# Shaping a Minibinder Against a HIT Domain-Containing Protein

The surface that the binder covers on this HIT domain-containing protein, from the Microgenomates group, is assembled from helix, strand and loop. It includes a hydrophobic patch with an arginine beside it, a loop bearing a tryptophan and a proline, and a more polar loop containing lysine, histidine and aspartate. The 86-residue minibinder meets this surface with its β-strands and their connecting loops. All structures and binding outcomes described here are computed, and none has been checked by experiment.

Target sequence: MSDENPLVDPRYAKSPNYAAALEASSRKNVCPLCTLEWHTNPILKEQDDWLITRTTQPYKDIQGHDAEHHFLLIPRRHIEQLTELVVVDWVALTSLIKWSLTEFSIPGGGIAMRFGPTSYTGATVKHLHIHLIVPNTENGQAVPINFPFG

Starting binder sequence: GLKLKKFIKVNSNKDRVFYLLKFKDDDGEKYEVEITLARVDGENLIRIIVKDKSKSELLEEIDRNISDEEVKEIKEKMDKLKKKLQ

The predicted pose of the binder on its target:
């Protein structure tokens, strides 16, 4: 029990349905990001060991609307620590980010990553992934999106 | 009437294509349609998600197998829609 290190942490899930899905994955000890359901998450592009997809759980802005875009950049290999990233990973990430900004005509947004134990970050999945989030605009100004660490 | 405002097509690999369509109605209400077509183990799969972006509501979700003929028809319809935006 104390030595259990689950791949999924539902304590930080933002909805009951998501929490239930995470609990099912945790009980089976299955990482949801190692084998993405291809038809529920559109894998938009791959570069080396990385893929970019759209999340099924987009963050909401302070008005309660889903982000204009919320991408995840995910390595196919299962890594959990930031220190497992090497130079070729950052080259792949650079390529995918540039591609997404061009392909989706994104003038600006935020990039964030939680790493390490989920108790320190509030991440729901240990498999390392990077968020690229584009807020809605209203009268030429971004409507804020909160991204919590913890 | 719905007006198509943006059309994005992504060929993710030889077996997967993704479409993102953005619409606006006469009242300014914004809608989004995401379509994923994929070929997995000889089967064609489609996922369609329709959202009211202005209300942050899921309006429709379709997830099913389709025939080769249906894939061809969908791709032709998407090509026609893209031409209307140009």
């Amino acid at each position: 029990m104390s030595d259990e290190n689950p791949l999924v942490d539902p304590r930080y899930a933002k909805s009951p349905n998501y929490a239930a899905a995470l609990e099912a994955s945790s009980r089976k000890n299955v990482c949801p990001l190692c084998t993405l359901e291809w038809h529920t998450n559109p894998i938009l592009k791959e570069q080396d060991d990385w893929l970019i997809t759209r999340t099924t759980q987009p963050y909401k802005d302070i008005q309660g609307h889903d982000a204009e875009h919320h991408f995840l950049l995910i390595p196919r290999r299962h890594i959990e620590q930031l220190t497992e990233l090497v130079v070729v990973d950052w080259v792949a990430l650079t390529s995918l980010i540039k591609w997404s900004l061009t392909e989706f005509s994104i003038p600006g947004g935020g990039i964030a990553m939680r790493f390490g134990p989920t108790s320190y970050t509030g991440a729901t999945v240990k498999h390392l992934h990077i968020h690229l989030i584009v807020p809605n605009t209203e009268n030429g100004q971004a409507v804020p999106i909160n991204f919590p660490f913890g | 009437g719905l007006k198509l405002k943006k059309f994005i097509k992504v060929n993710s690999n030889k077996d997967r294509v993704f479409y993102l369509l953005k619409f606006k109605d006469d009242d300014g209400e914004k809608y989004e349609v995401e379509i994923t077509l994929a070929r997995v183990d000889g089967e064609n799969l489609i996922r369609i998600i329709v959202k009211d972006k202005s209300k942050s509501e899921l309006l429709e979700e379709i997830d099913r197998n389709i025939s080769d003929e249906e894939v061809k028809e969908i791709k032709e319809k998407m090509d026609k829609l893209k031409k209307k935006l140009q």

In the starting model, binder I8, V10, F18 and L20 cover the patch formed by target L44, W99 and F104, while binder E32 and E34 form salt bridges with target R54. Each step makes one or more changes to the parent, meaning the best design so far, and is judged against it.

## The central strands and the polar loop

The first step is F18Y, and the predicted interaction with the target is essentially unaffected. On binder strand 2, F18 lies against target P42, L44, R54 and F104. Tyrosine preserves this packing and adds a hydrogen bond to target R54. The bond brings no evident advantage, perhaps because the hydroxyl must give up water to form it. The parent keeps F18.

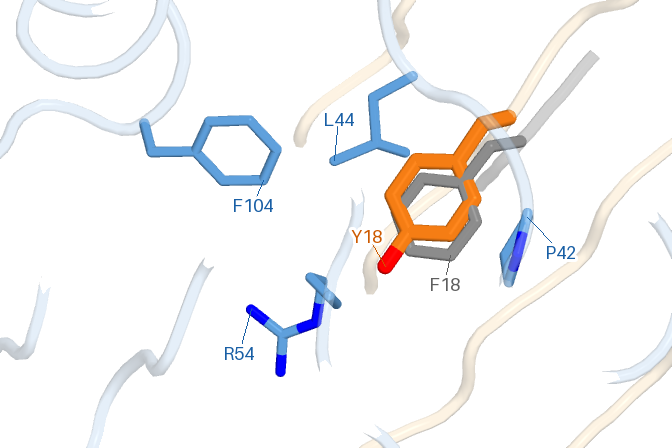
F18Y beside target P42, L44, R54 and F104, with the old side chain in gray, the new one in orange and the target residues in blue. Each close-up shows one of several predicted models, with close polar atoms joined by dashes; the text follows the consensus of the predictions, so the two can differ.

If K51R/S56G were made, binding would probably be improved. On binder strand 4, K51 only grazes target P58 and D66, whereas arginine rests on P58, forms a salt bridge with D66 and hydrogen-bonds to the backbone of target T56. On strand 5, the bond from serine to the backbone of target D66 gives way to a backbone hydrogen bond between glycine and target K60. Elsewhere, binder L20 reaches target R54 and binder K22 bonds to the backbone of target E68, while binder K6, S12 and S54 lose hydrogen bonds. The broad guanidinium group and the flexible glycine may together fit the polar loop more closely, although their contributions cannot be separated. Both are carried forward.

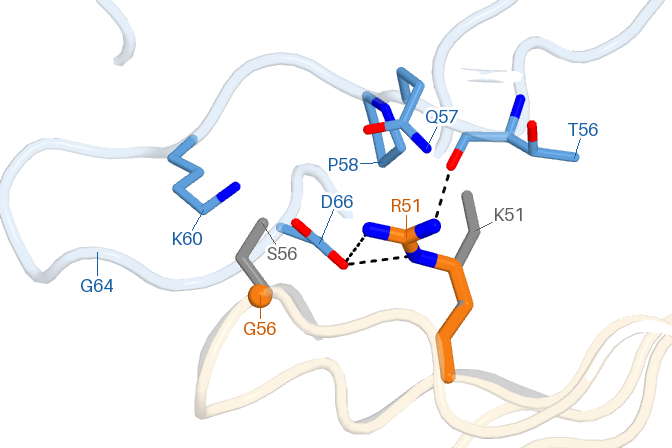
S56G and K51R with target T56, Q57, P58, K60, G64 and D66, the old binder superimposed on the new pose.

T36N appears beneficial to modelled binding. Threonine on binder strand 3 touches target W38 and P42, and asparagine retains only the P42 contact. Nearby, binder S12 recovers its hydrogen bond to the backbone of target I43, and binder F18 gains packing against target P42. The gain belongs to this single change, but the residue's own contacts do not explain it; removing a β-branched side chain may let its neighbours settle. N36 joins the parent.

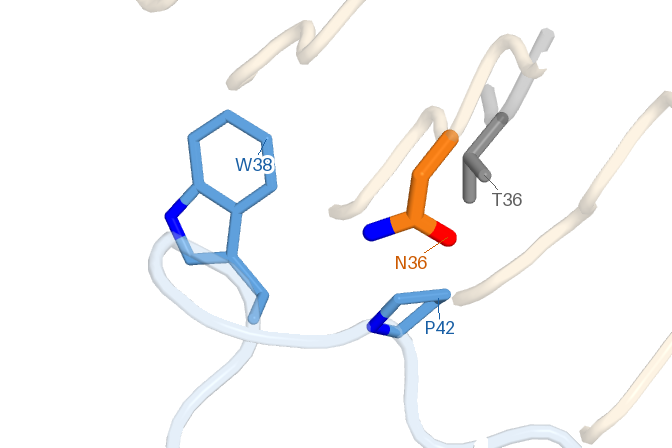
T36N next to target W38 and P42.

The computed interaction between the target and the L37I/S54T variant benefits. Binder L37, on strand 3, has no persistent contact, and isoleucine just brushes target W38. In the binder loop, S54 skims target G64 and H65, whereas threonine packs against H65, plausibly through its extra methyl group. Binder R16 also gains a salt bridge with target E46, while binder S12 loses its bond to target I43 and its packing on target L44. Neither change is tested alone, and the pair is retained.

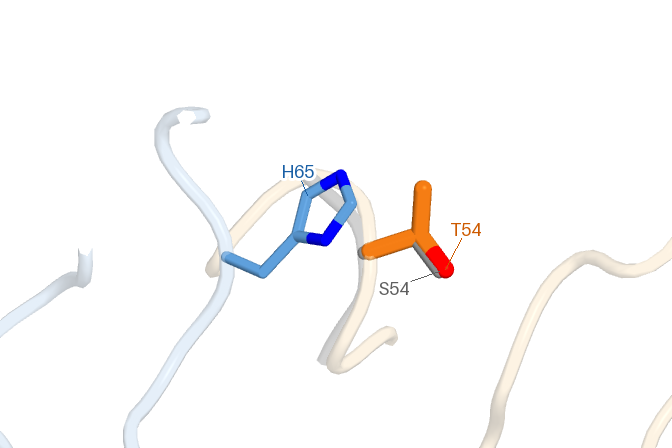
S54T alongside target H65.

With I35V, binding would probably be untouched. Neither side chain at this strand 3 position makes lasting contact with the target, so trimming a methyl group would be expected to matter little. Binder V10 picks up target L44 as binder F18 loses target F104, and the parent stays as it is.

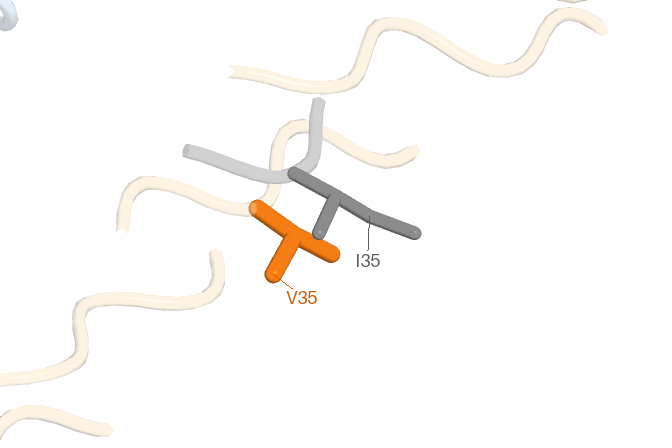
I35V, with no target residue near enough to be drawn.

## The hydrophobic patch and the flanking loops

V10E/N36Q appears severely detrimental to predicted binding. In the parent, V10 on strand 1 sits against target W99, E103 and F104, and N36 now touches both target W38 and P42. The variant cannot be placed reliably on the target, so any explanation rests on the old contacts. Glutamate would bring a negative charge against aromatic rings and close to target E103, while glutamine may be too long for its site. Either could be responsible, and both are discarded.

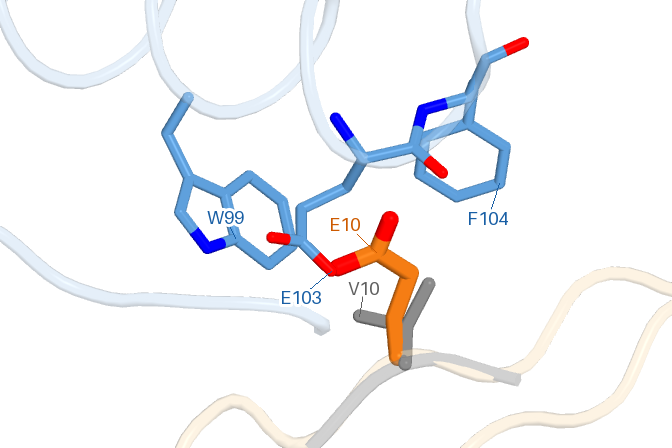
V10E near target W99, E103 and F104, with the variant superimposed on the earlier design's pose.

The modelled interaction suffers greatly in the L45I/G56Q variant. On binder strand 4, residue 45 moves from target W38 to H39. Glutamine at binder position 56 contacts target H65 and the backbone of D66, but the backbone bond between glycine and target K60 is gone. Binder L20 also parts from target R54, and binder K22 from the backbone of target E68. A side chain at position 56 may thus alter how the sheet is seated, at a cost that its new contacts do not repay. The parent is unchanged.

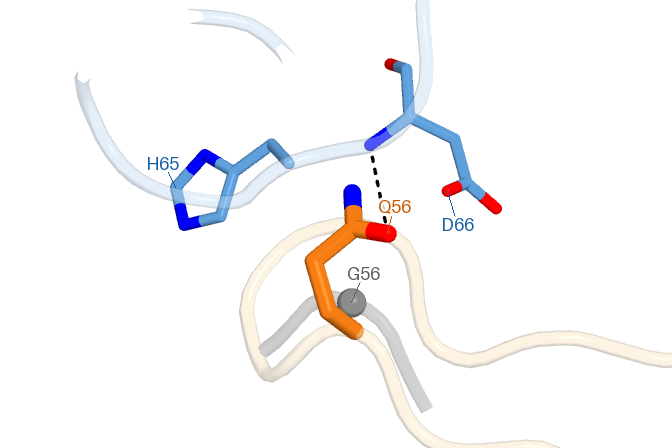
G56Q with target H65 and D66, the old binder superimposed on the new pose.

If L20G/E32Y/G56R were made, binding would probably be badly compromised. No dependable bound arrangement emerges, and each change removes something the parent uses. Binder L20 packs against target R54 and F104, which glycine has no side chain to do. Binder E32 pairs with the charge of target R54, which neutral tyrosine cannot match. Arginine adds bulk where binder G56 bonds to target K60. The damage cannot be apportioned, and none of the changes is kept.

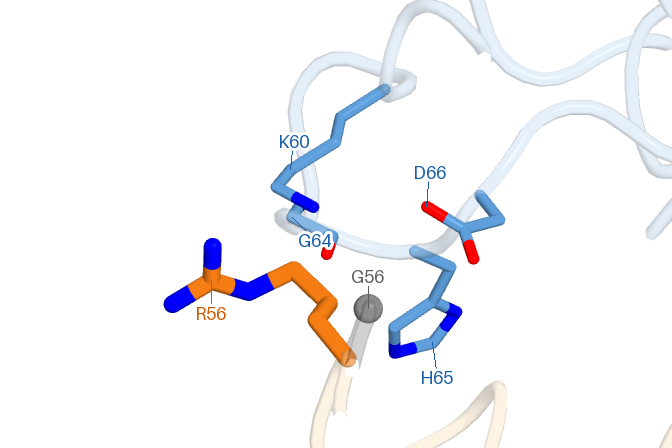
G56R near target K60, G64, H65 and D66, with the variant superimposed on the earlier design's pose.

L45V/G56E appears strongly detrimental to computed binding. Valine, like isoleucine before it, contacts target H39 instead of W38. Glutamate forfeits the backbone bond to target K60 and lies against target H65 and D66, bonding to the aspartate's backbone but bringing like charges together. Binder R51 loses its hold on target T56, P58 and D66, although binder K53 gains a salt bridge with D66. Disturbance of the polar loop contacts is a plausible cause, though the change at position 45 may contribute. The variant is set aside.

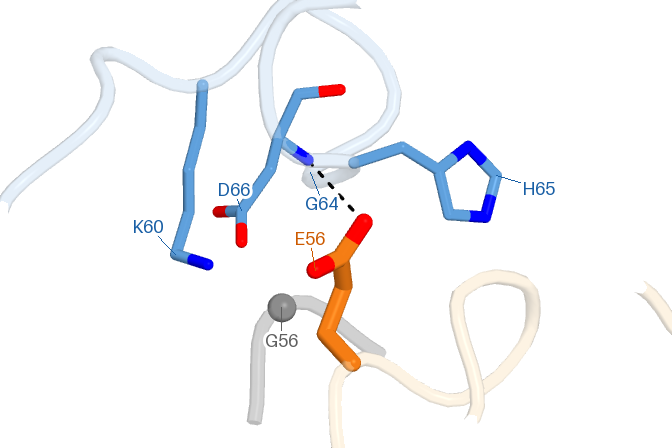
G56E among target K60, G64, H65 and D66.

## The rim of the interface and strand 3

The predicted interaction between the target and the K6E/S12P/N36I variant suffers. Binder K6, on strand 1, lies at the fringe of target F104 and S105, and glutamate there approaches the like charge of target E68. Proline at binder position 12 exchanges a hydrogen bond to the backbone of target L44, and contact with target K45, for packing on L44. Isoleucine at position 36 touches target W38 and P42, as asparagine does. Binder K22 also loses its bond to the backbone of target E68. Repulsion near E68 is one reasonable suspect, but no change is isolated, and the parent stands.

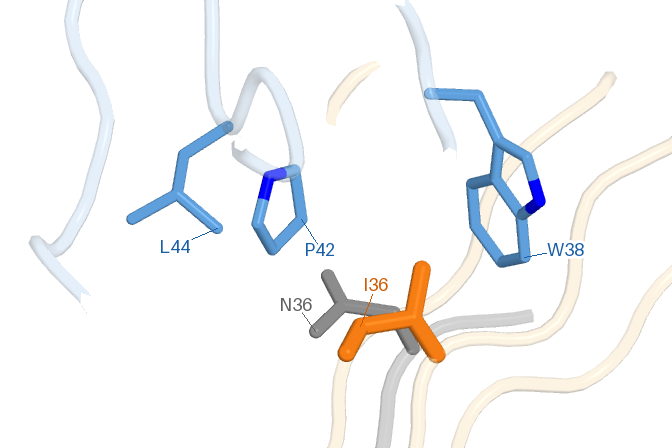
N36I beside target W38, P42 and L44.

K30R/E57K would probably leave binding much as it is. Binder K30, on strand 3, has no regular partner, and arginine reaches target N136 with a hydrogen bond. On strand 5, residue 57 stays at the margin of target D66 whichever charge it carries. These peripheral sites may be too exposed to water to contribute much, and neither change is adopted.

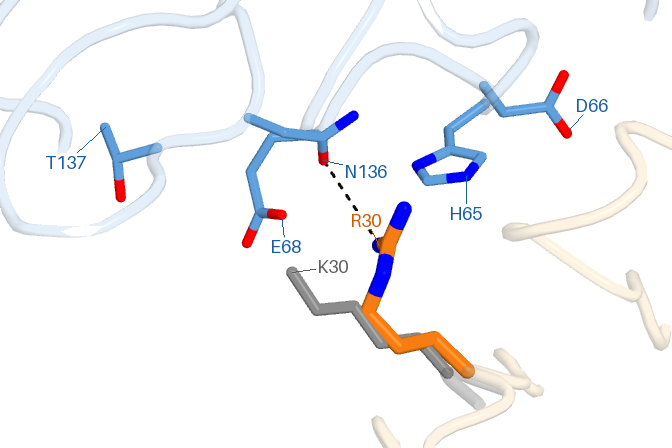
K30R with target H65, D66, E68, N136 and T137.

N36I/R51K/T54S appears highly detrimental to modelled binding. Binder I36 again keeps the contacts with target W38 and P42, and serine at binder position 54 replaces packing on target H65 with a backbone hydrogen bond. Lysine at position 51 gives up the arginine's engagement of target T56, P58 and D66, retaining only a glancing contact with D66. Binder L20, K22 and K53 lose contacts as well. The pattern suggests that R51 helps anchor the binder, although this step also undoes the favourable N36. The parent is retained.

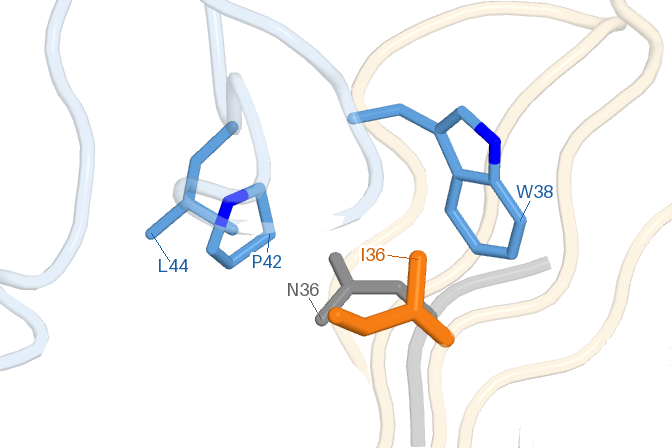
N36I and the neighbouring target residues W38, P42 and L44.

The computed interaction is largely unaffected by K6R. Arginine hydrogen-bonds to the backbone of target F104, which the parent's lysine hardly reaches. As at binder position 30, an added polar contact on the rim seems to be worth little, and K6 remains.

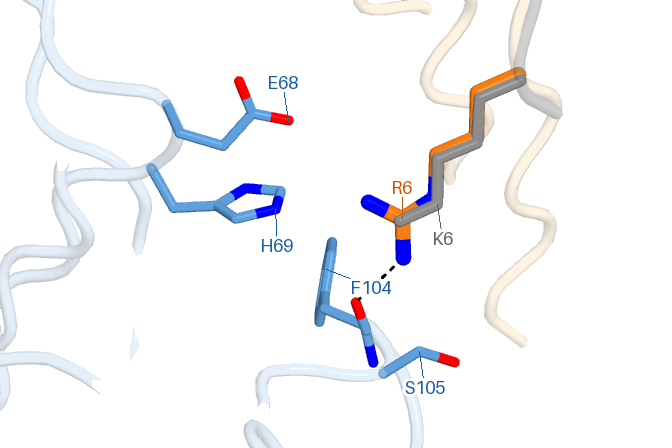
K6R near target E68, H69, F104 and S105.

If S12P/A38V/D52N were introduced, binding would be expected to improve. Proline in the binder loop again trades the serine's hydrogen bond for packing on target L44. On strand 3, valine has less contact with target W38 than alanine had, and on strand 4, residue 52 remains only loosely in touch with target D66. Elsewhere, binder V10 gains target L44, and binder K6 and K30 bond to the target F104 backbone and N136, respectively. Binder R16 loses its salt bridge to target E46, and binder T54 its packing on target H65.

Proline may stiffen the loop beside the hydrophobic patch, while asparagine removes a negative charge near target D66. Since S12P also occurred in a variant that fared worse, the credit stays with the combination, which becomes the parent.

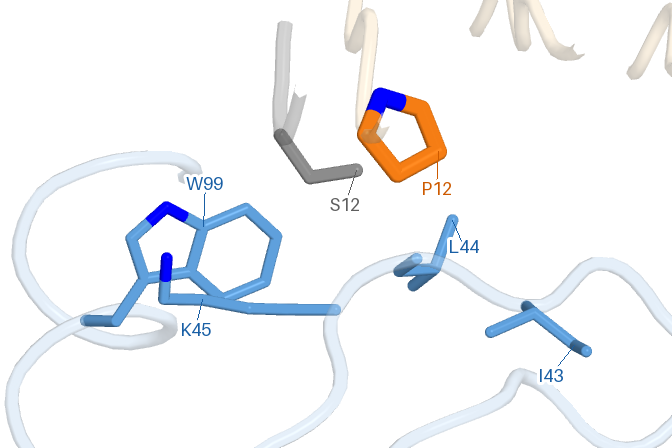
S12P beside target I43, L44, K45 and W99.

## The faces of strands 2 and 4

I8L/P12Y/L20T appears very damaging to predicted binding. In the parent, binder I8 and L20 both lean on target F104, L20 also meets target R54, and binder P12 rests on target L44. The variant yields no trustworthy placement. Threonine would offer the patch less nonpolar surface, leucine would reshape the contact with F104, and tyrosine would replace a compact, rigid residue with a bulky one. Any of these may contribute, and all are dropped.

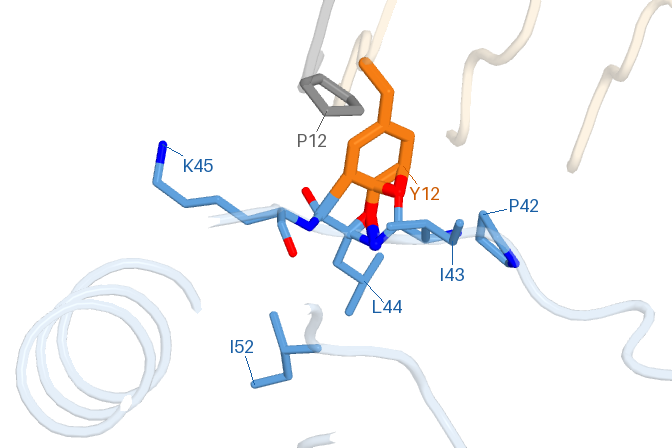
P12Y with target P42, I43, L44, K45 and I52.

The modelled interaction between the target and the L20E/K30Y variant suffers heavily. Here too the bound arrangement is uncertain. Glutamate at binder position 20 might in principle pair with target R54, but it would also put a charge against target F104, and tyrosine removes the lysine that bonds to target N136. Every variant lacking L20 fares similarly, which suggests a need for its hydrophobic bulk, although it is never changed alone. The parent is kept.

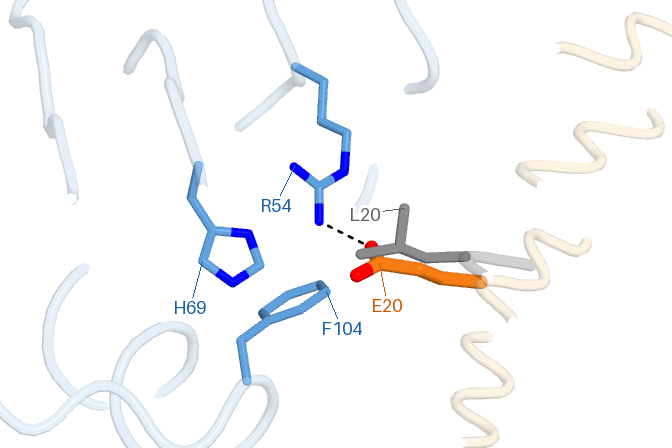
L20E near target R54, H69 and F104.

Were L45K/R47A/M78L made, binding would probably be about the same. Binder L45 by now only brushes target H39, and lysine makes no sustained contact. Alanine at binder position 47, also on strand 4, still touches target T40, implying that the arginine's charged end is dispensable here. Residue 78, in the binder's helix, has no steady partner on the target in either form. These changes are not carried forward.

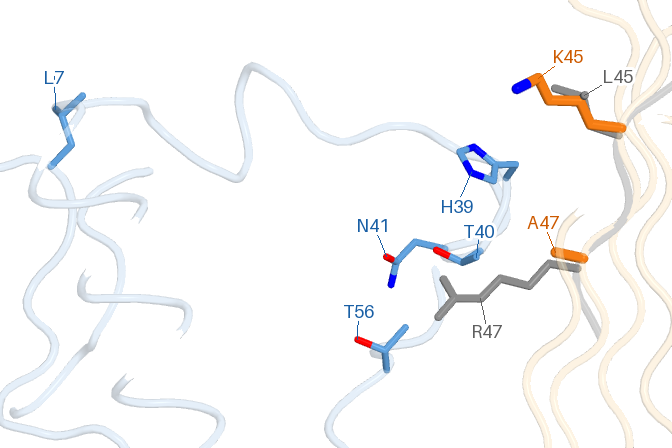
R47A and L45K with target L7, H39, T40, N41 and T56.

V33T/L45K appears inconsequential for computed binding. Binder residue 33, on strand 3, engages the target neither before nor after, and the lysine this time lies against target H39. The repeated tolerance of lysine at position 45 suggests that the earlier losses with isoleucine and valine owed more to replacing G56, though a penalty for β-branching is not excluded. The parent is unchanged.

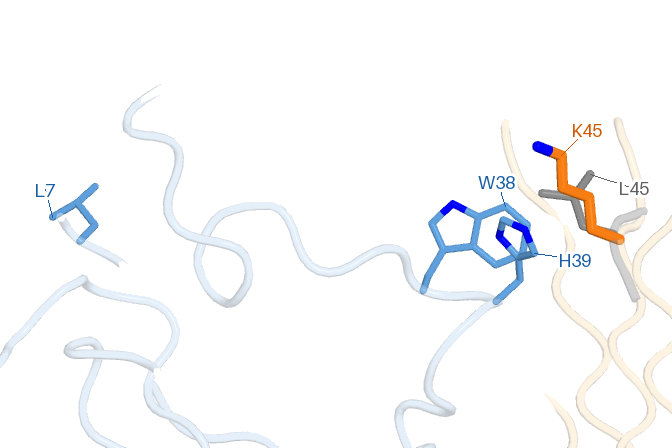
L45K beside target L7, W38 and H39.

The predicted interaction suffers sharply with F18L/L45F/R64M. Leucine at binder position 18 keeps target L44 and F104 but no longer reaches P42 or R54. Binder F45 packs against target H39, while residue 64, on strand 5, remains without a lasting contact. The whole binder shifts: its P12, R47 and T54 gain contacts, but its K6 loses the bond to target F104 and its V10 leaves target L44. Because tyrosine was tolerated at position 18, an aromatic ring may be needed to span this site, although the bulkier F45 could also drive the shift. The variant is rejected.

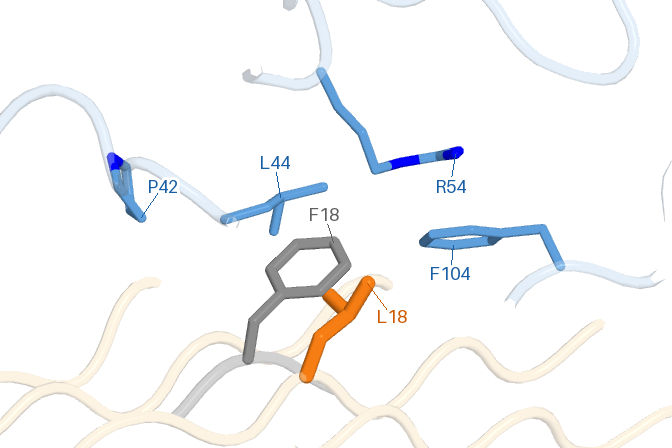
F18L among target P42, L44, R54 and F104.

## The interface as a whole

The best design overall carries S12P/T36N/L37I/A38V/K51R/D52N/S54T/S56G. It is predicted to bind far better than the starting design, and its interface is modelled with confidence.

Final binder sequence: GLKLKKFIKVNPNKDRVFYLLKFKDDDGEKYEVEINIVRVDGENLIRIIVRNKTKGELLEEIDRNISDEEVKEIKEKMDKLKKKLQ

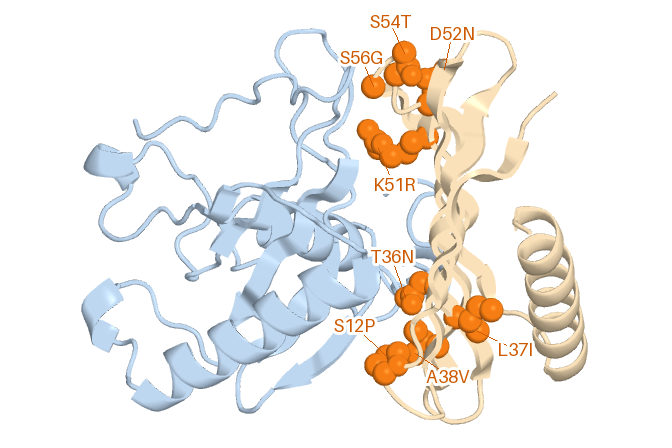
The whole final complex, with the target in pale blue, the binder in pale orange and the side chains that differ from the start as orange spheres.

The predictions favour a binder that covers target L44, W99 and F104 with nonpolar side chains: aliphatic residues at binder positions 8, 10 and 20, and an aromatic ring at 18. Proline at 12 fits this arrangement in combination with V38 and N52. Beside the patch, the acidic binder residues E32 and E34 pair with target R54, and asparagine is preferred to threonine at binder position 36, against target P42, the only gain traced to a single change. At the polar loop, the models favour arginine at binder position 51 to engage target T56, P58 and D66, together with glycine at 56 for the backbone bond to target K60.

The same predictions argue against charged or small polar residues on the hydrophobic patch, against shrinking binder F18 or L20, and against long side chains at binder position 56, though each warning comes from changes made in combination. Extra hydrogen bonds from binder positions 6 and 30 bring little, and positions 45 and 47 tolerate lysine and alanine, respectively. What the modelled target seems to reward most is a well-covered hydrophobic patch joined to a close fit at the polar loop.